The target is the FAD assembly factor SdhE from an alphaproteobacterium, a small protein that helps attach FAD to succinate dehydrogenase: MSERDNSTPEPDKSSAPESVETRRRRLLYRSWYCGIKEMDLLMGSFAKTHLATMTPAQLDSYESLLGMNNDPMVFDWIMGRAEPPPGMNSDVLEMLRNFKFADIKL
The starting binder is an 81-residue minibinder that meets it with two helices: SREERKRVLREMAEDLYELIKDAILAILFLQRQKERLRRAGADSEEARRIIRRLREMAEDYSDLAKEAFFLAVEVRRLLEQ

Predicted complex (target, then binder):
Amino acid sequence: MSERDNSTPEPDKSSAPESVETRRRRLLYRSWYCGIKEMDLLMGSFAKTHLATMTPAQLDSYESLLGMNNDPMVFDWIMGRAEPPPGMNSDVLEMLRNFKFADIKL
Amino acid sequence: SREERKRVLREMAEDLYELIKDAILAILFLQRQKERLRRAGADSEEARRIIRRLREMAEDYSDLAKEAFFLAVEVRRLLEQ
């Protein structure tokens, strides 16, 4: 009976989760202003190119990378000089490893 | 000279940062020219050759930008030690 509540019309937006587009905008901003300015160029360029097509799982992975707050460590993972922990070894990290500045989207 | 070495490294990092930015701007310019040709419906063999040359130039700038990026990060690490 309660499971069949039609129209689950939840108009209360005050407790609504962040929309995917708001999340993408926030992550794009963080990519350009997250740490070492050279890393900002890489991460910002990557995000500009790929964020719009990331799945929610990929967005989770990317946000985790940004949240490391340790640009030298993330740089070593990108270079292959160090192995990330299992939870950080994601397809998004592999995309970042293979990213070329020529792939930047307008 | 320890202070002089640090000043040189700092200046080098700034120059590398600007080089990366300039390479990225060049890439964006080249991509815009390819897009302009495609939007104009240019489909001749010459047009395709020009697009190919623009792509090759963008790849060269991309290689430069990536190398400058790696070097710049290493220079920043030396400054932080």
């Amino acid at each position: 009976m309660s499971e069949r509540d039609n129209s689950t019309p939840e108009p209360d937006k005050s407790s609504a989760p962040e929309s995917v587009e708001t999340r993408r905008r926030r992550l794009l901003y963080r990519s350009w202003y997250c740490g070492i300015k050279e890393m900002d160029l890489l991460m910002g360029s990557f995000a500009k190119t790929h964020l719009a097509t990331m799945t929610p799982a990929q967005l989770d992975s990317y946000e985790s990378l940004l949240g490391m707050n340790n640009d030298p460590m993330v740089f070593d993972w990108i270079m292959g000089r160090a192995e990330p922990p299992p939870g950080m070894n994601s397809d998004v990290l592999e995309m970042l490893r293979n990213f070329k500045f020529a792939d930047i989207k307008l | 000279s320890r202070e002089e070495r640090k000043r040189v490294l700092r200046e080098m990092a700034e120059d590398l940062y600007e080089l990366i930015k300039d390479a990225i701007l060049a890439i964006l310019f080249l991509q815009r020219q390819k897009e302009r040709l495609r939007r104009a419906g240019a489909d001749s063999e010459e047009a395709r050759r020009i697009i190919r040359r623009l792509r090759e130039m963008a790849e060269d700038y991309s290689d430069l930008a990536k190398e400058a990026f790696f070097l710049a990060v290493e220079v920043r690490r030396l400054l932080e030690q």

The site mixes grease and charge. Target helix residues K37, E38, L41 and L42 lie along one side, and P72, F75, D76 and M79 along another. The stretch from F99 to L106 adds F101, A102, I104 and L106, with K100 and D103 as charged neighbours. In the starting model, binder helix 1 covers L41, F101 and L106, while helix 2 covers E38, F75, F101 and A102. Everything below, structures and rankings alike, is a structure prediction model's opinion of the interface, not a bench measurement.

Round 1 combines I27L on helix 1 with F69K on helix 2. It ranks far below the starting design, which stays the current lead. Before the change, I27 touches the target's F101 and A102, and F69 sits against E38, M39, L42 and F75. Afterwards the model can't place the binder reliably, so there are no new contacts to read. A likely factor is lysine's charge in a mostly greasy spot, though the two mutations aren't separated.

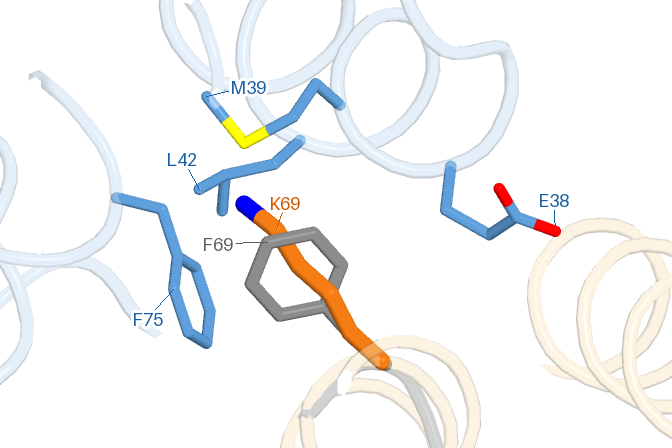
F69K, with the variant laid onto the earlier design's pose, near target residues E38, M39, L42 and F75. Dashes in these pictures mark polar contacts in a single prediction; the text goes by what most predictions agree on, which may be fewer bonds.

Round 2 pairs E14Q on helix 1 with R76Q on helix 2. The modelled interface deteriorates greatly, and the current lead stands. In the lead, E14 forms a salt bridge with the target's K37, and R76 forms one with E38 despite having K37 close by. Glutamine is neutral and can't keep either salt bridge, which probably hurts. Again the placement is too uncertain to show what replaces them, or which loss matters more.

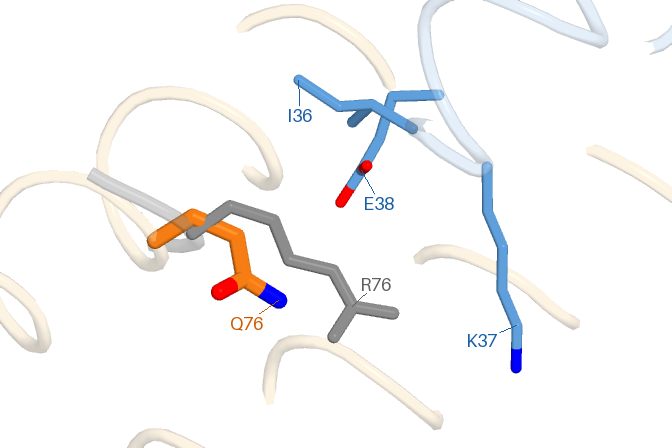
R76Q beside target residues I36, K37 and E38.

Round 3 makes K66Y and F69I, both on helix 2. This one ranks far higher and becomes the current lead. K66 starts with only a side-chain hydrogen bond to the backbone of F99; Y66 keeps that bond and also covers L42, M79 and F101. I69 gives up E38, M39 and L42 but holds F75 and gains F101. The tyrosine's mix of aromatic surface and polar hydroxyl suits this spot, I'd infer, but the gain belongs to the pair as far as this round can tell.

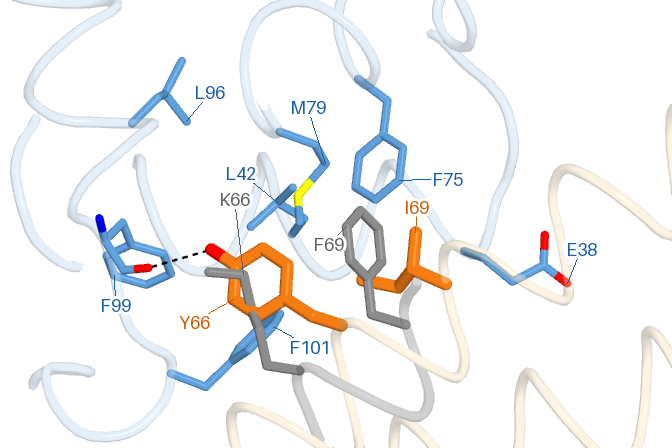
K66Y and F69I around target residues E38, L42, F75, M79, L96, F99 and F101.

Round 4 tries I27L on helix 1 again, now with R55M on helix 2. It scores below the current lead, so Y66 and I69 carry on without it. Residue 27 rests on the target's F101 as either isoleucine or leucine, and residue 55 has no lasting contact in either form. The one recorded loss is at the neighbouring A58, which lets go of A102. That is thin evidence, and the contacts don't really explain the drop.

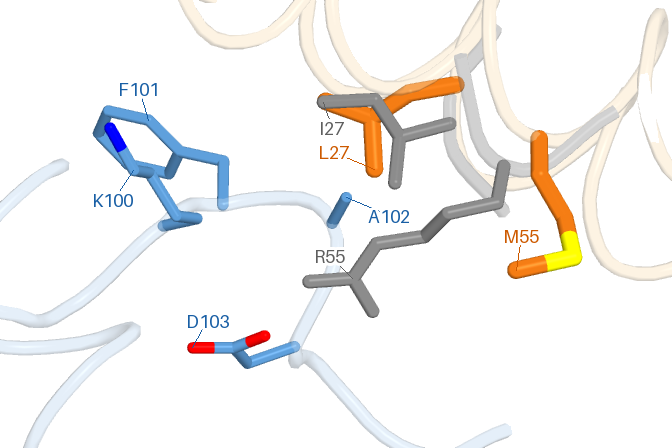
I27L and R55M near target residues K100, F101, A102 and D103.

Round 5 introduces L28S and R32A, both on helix 1. It ranks lower, and the lead is unchanged. L28 only grazes I104 and L106 beforehand, while R32 lies along L106; S28 and A32 hold on to nothing steadily. Smaller side chains plausibly leave this end of the site less covered, but the round can't say which of the two matters.

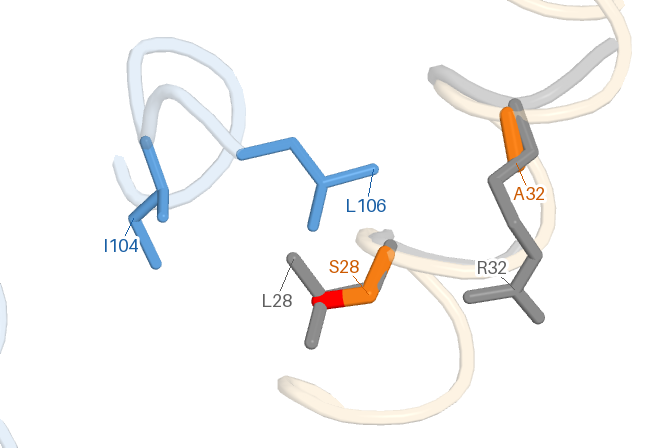
L28S and R32A by target residues I104 and L106.

Round 6 swaps in F70Y and L79I, both on helix 2. It comes out about level with the current lead, which is kept. The ring at 70 stays against the target's F75 and R81 with or without the hydroxyl, and residue 79 has no steady contact before or after. Since an aromatic ring remains in place, a near tie is unsurprising.

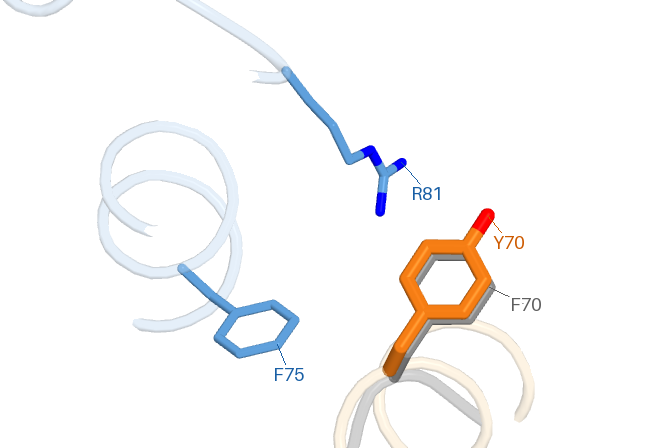
F70Y next to target residues F75 and R81.

Round 7 puts L28R on helix 1 and A58M on helix 2. The modelled interface deteriorates, so neither is carried forward. R28 loses the light touch on I104 and L106 and ends up near the target's K48, where two positive charges should repel. M58 still meets A102, as A58 does. The charge clash is the clearer suspect, not a proven one.

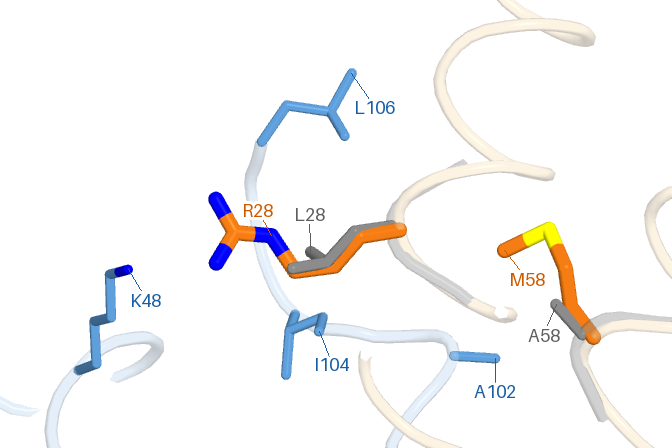
L28R and A58M near target residues K48, A102, I104 and L106.

Round 8 brings I24W on helix 1 and A58L on helix 2. It scores below the current lead, and the lead stays put. On paper W24 does more than I24: it keeps F101, adds W32 and L41, and hydrogen-bonds to S45. L58 still reaches A102, while Y17 loses L41. Extra contacts don't translate into a better ranking here, and the contact list doesn't explain why.

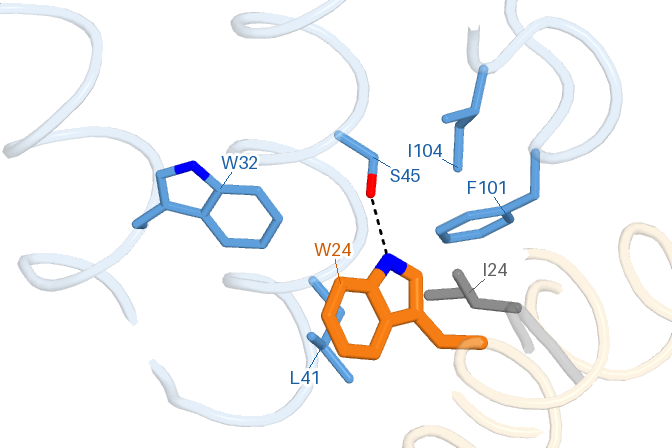
I24W among target residues W32, L41, S45, F101 and I104.

Round 9 joins Q31L on helix 1 to F70Y on helix 2. It ranks higher and becomes the current lead. Q31 had been making side-chain hydrogen bonds to the backbone of A102 and I104; L31 trades them for greasy contact with A102 and L106. Y70 keeps F75 and R81, and R55 now bonds to the backbone of A102. As F70Y made little difference alongside L79I, Q31L probably supplies most of the gain, with a nonpolar side chain matching a nonpolar patch.

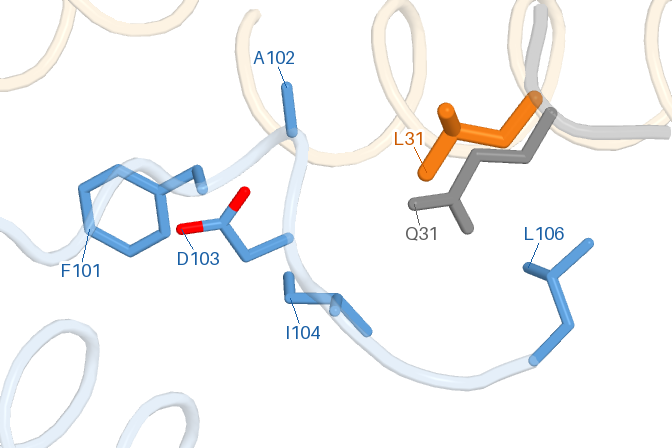
Q31L near target residues F101, A102, D103, I104 and L106.

Round 10 applies L28Y on helix 1 and I69F on helix 2. It ranks far lower than the current lead, which therefore keeps L28 and I69. Y28 holds I104 and adds L106. F69 goes back to E38, M39, L42 and F75 but gives up F101, while Y66 loses F75 and E59 loses its packing against K100. One reading is that the bulkier ring at 69 crowds Y66, though L28Y could share the blame.

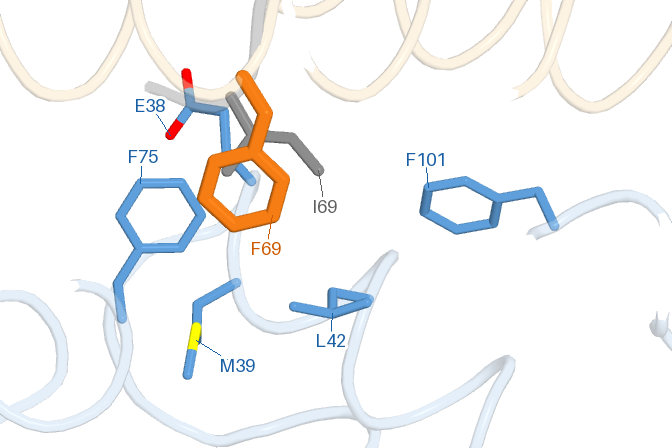
I69F near target residues E38, M39, L42, F75 and F101.

Round 11 changes two helix 2 neighbours, Y66L and Y70F. The modelled interface deteriorates, and both tyrosines stay in the lead. Y66 had covered L42, F75, M79 and F101 and bonded to the backbone of F99; L66 retains only F101. F70 keeps F75 and swaps R81 for M79. Leucine has no hydroxyl with which to make that hydrogen bond, and since 70 tolerated either ring earlier, Y66L is the likelier culprit.

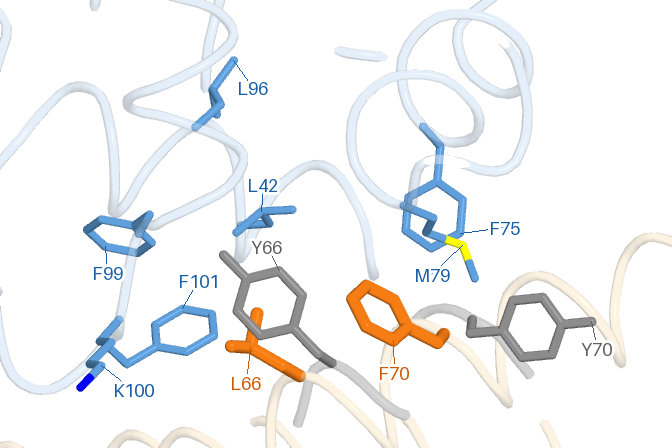
Y66L and Y70F around target residues L42, F75, M79, L96, F99, K100 and F101.

Round 12 takes Y17A and D22G, both on helix 1. The result is roughly even with the current lead, which remains in place. Y17 spans the target's K37, E38 and L41, and A17 reaches only K37; residue 22 touches nothing steadily in either form. Some contacts appear elsewhere, with I69 and R76 both meeting E38, and others vanish, including Y66 on F75. Y17's broad contact seems to count for little in the ranking.

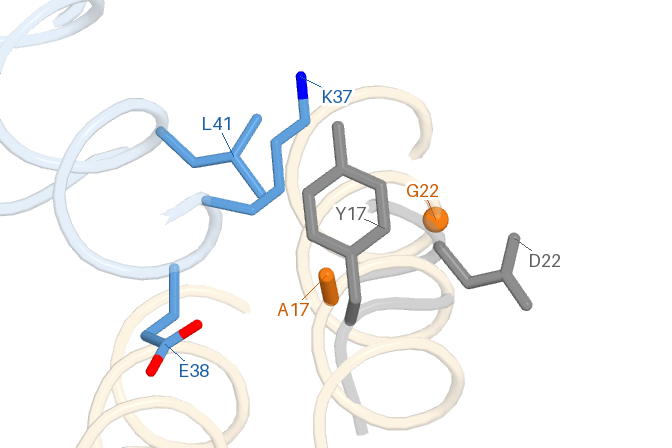
Y17A and D22G near target residues K37, E38 and L41.

Round 13 sets K21A on helix 1 beside A72D on helix 2. It scores far below the current lead and is dropped. K21 had rested on L41, which A21 hardly reaches. A72 sits against E38, and D72 stays there but brings a negative charge up to another negative charge. That repulsion is a reasonable explanation, with K21A as a possible contributor.

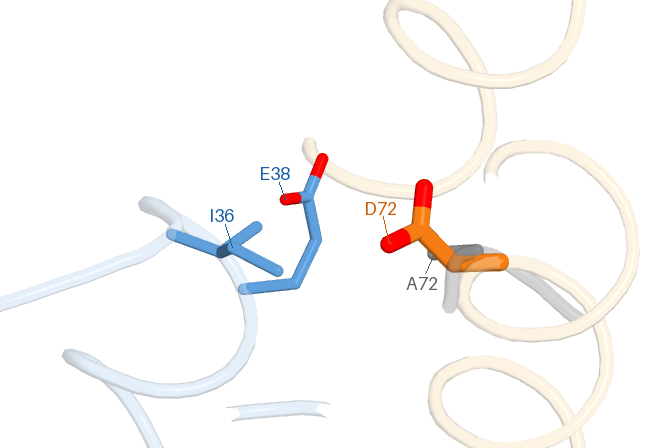
A72D facing target residues I36 and E38.

Round 14 tests Y17H and L31V, both on helix 1. It ranks lower, so the current lead holds. H17 keeps all three of Y17's partners, K37, E38 and L41. V31 keeps L106 but loses A102, and Y66 loses F75. Valine's shorter side chain may simply reach less, and with 17 looking tolerant in round 12, L31V draws more suspicion.

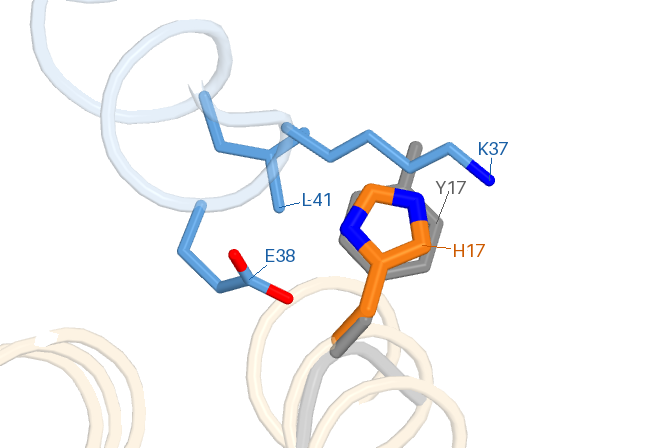
Y17H by target residues K37, E38 and L41.

Round 15 links L28Y on helix 1 with E59K on helix 2. The modelled interface gets worse, and the lead is untouched. Y28 exchanges I104 for L106. E59 had a salt bridge with the target's K100, and K59 can't make one, since both are positive; it just brushes A102. R55 also loses its contacts with A102 and D103. The charge reversal is a sensible suspect, but L28Y isn't cleared.

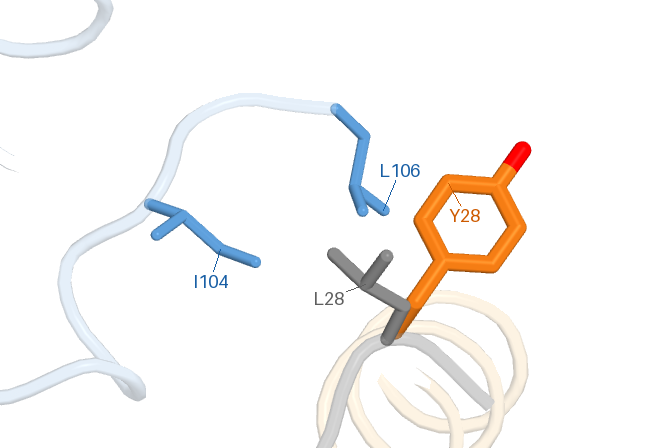
L28Y beside target residues I104 and L106.

Round 16 sees L31V on helix 1 and A72P on helix 2. It ranks far below the current lead, which is kept. The whole binder shifts in the model: V31 lands on M79 instead of A102 and L106, P72 has no steady contact, and I20 lets go of E38 and L41. Proline fits poorly inside a helix, so A72P may drive the shift, but the mutations aren't isolated.

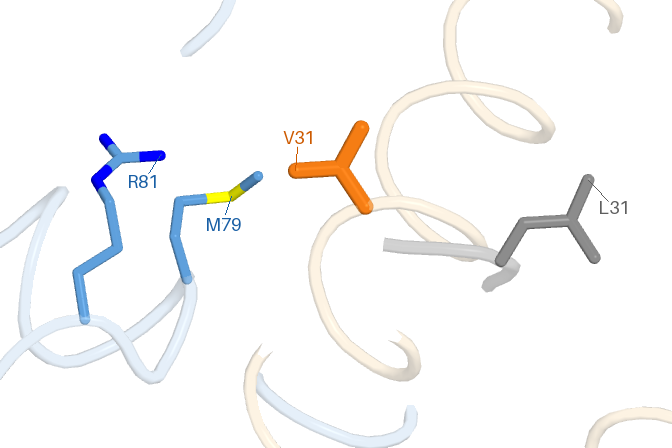
L31V near target residues M79 and R81, with the old binder laid onto the new pose.

The overall best is therefore the round 9 design, which carries Q31L, K66Y, F69I and F70Y and ranks far above the start: SREERKRVLREMAEDLYELIKDAILAILFLLRQKERLRRAGADSEEARRIIRRLREMAEDYSDLAYEAIYLAVEVRRLLEQ

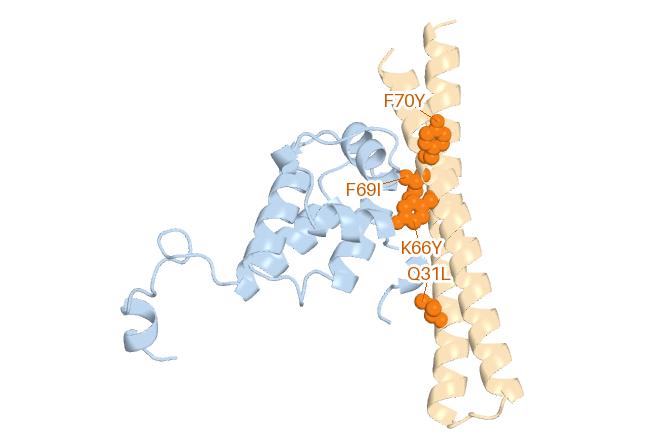
The whole final complex, target in pale blue and binder in pale orange, with the side chains that differ from the start as orange spheres.

So what does this target want, going by what the predictions favor? The centre is F101, with F75, L42 and M79 nearby. Position 66 does best with an aromatic side chain that can also hydrogen-bond, and tyrosine covers that patch while bonding to the backbone of F99. Next to it, 69 favors isoleucine over phenylalanine or lysine, though always in paired tests. Position 70 takes either phenylalanine or tyrosine.

On helix 1, 31 favors leucine against A102 and L106; glutamine and valine both look weaker. Keep 27 as isoleucine and 28 as leucine: leucine at 27, and serine, arginine or tyrosine at 28, appear only in losing pairs. Swapping I24 for tryptophan or enlarging A58 isn't supported either. Y17 seems optional.

Around the rim, match charges. The predictions favor acids at 14 and 59, facing K37 and K100, and a base at 76, facing E38, though none of these was tested alone. Keep 72 small and uncharged, and avoid proline there. The general caution is that a longer contact list doesn't guarantee a better ranking, as I24W shows.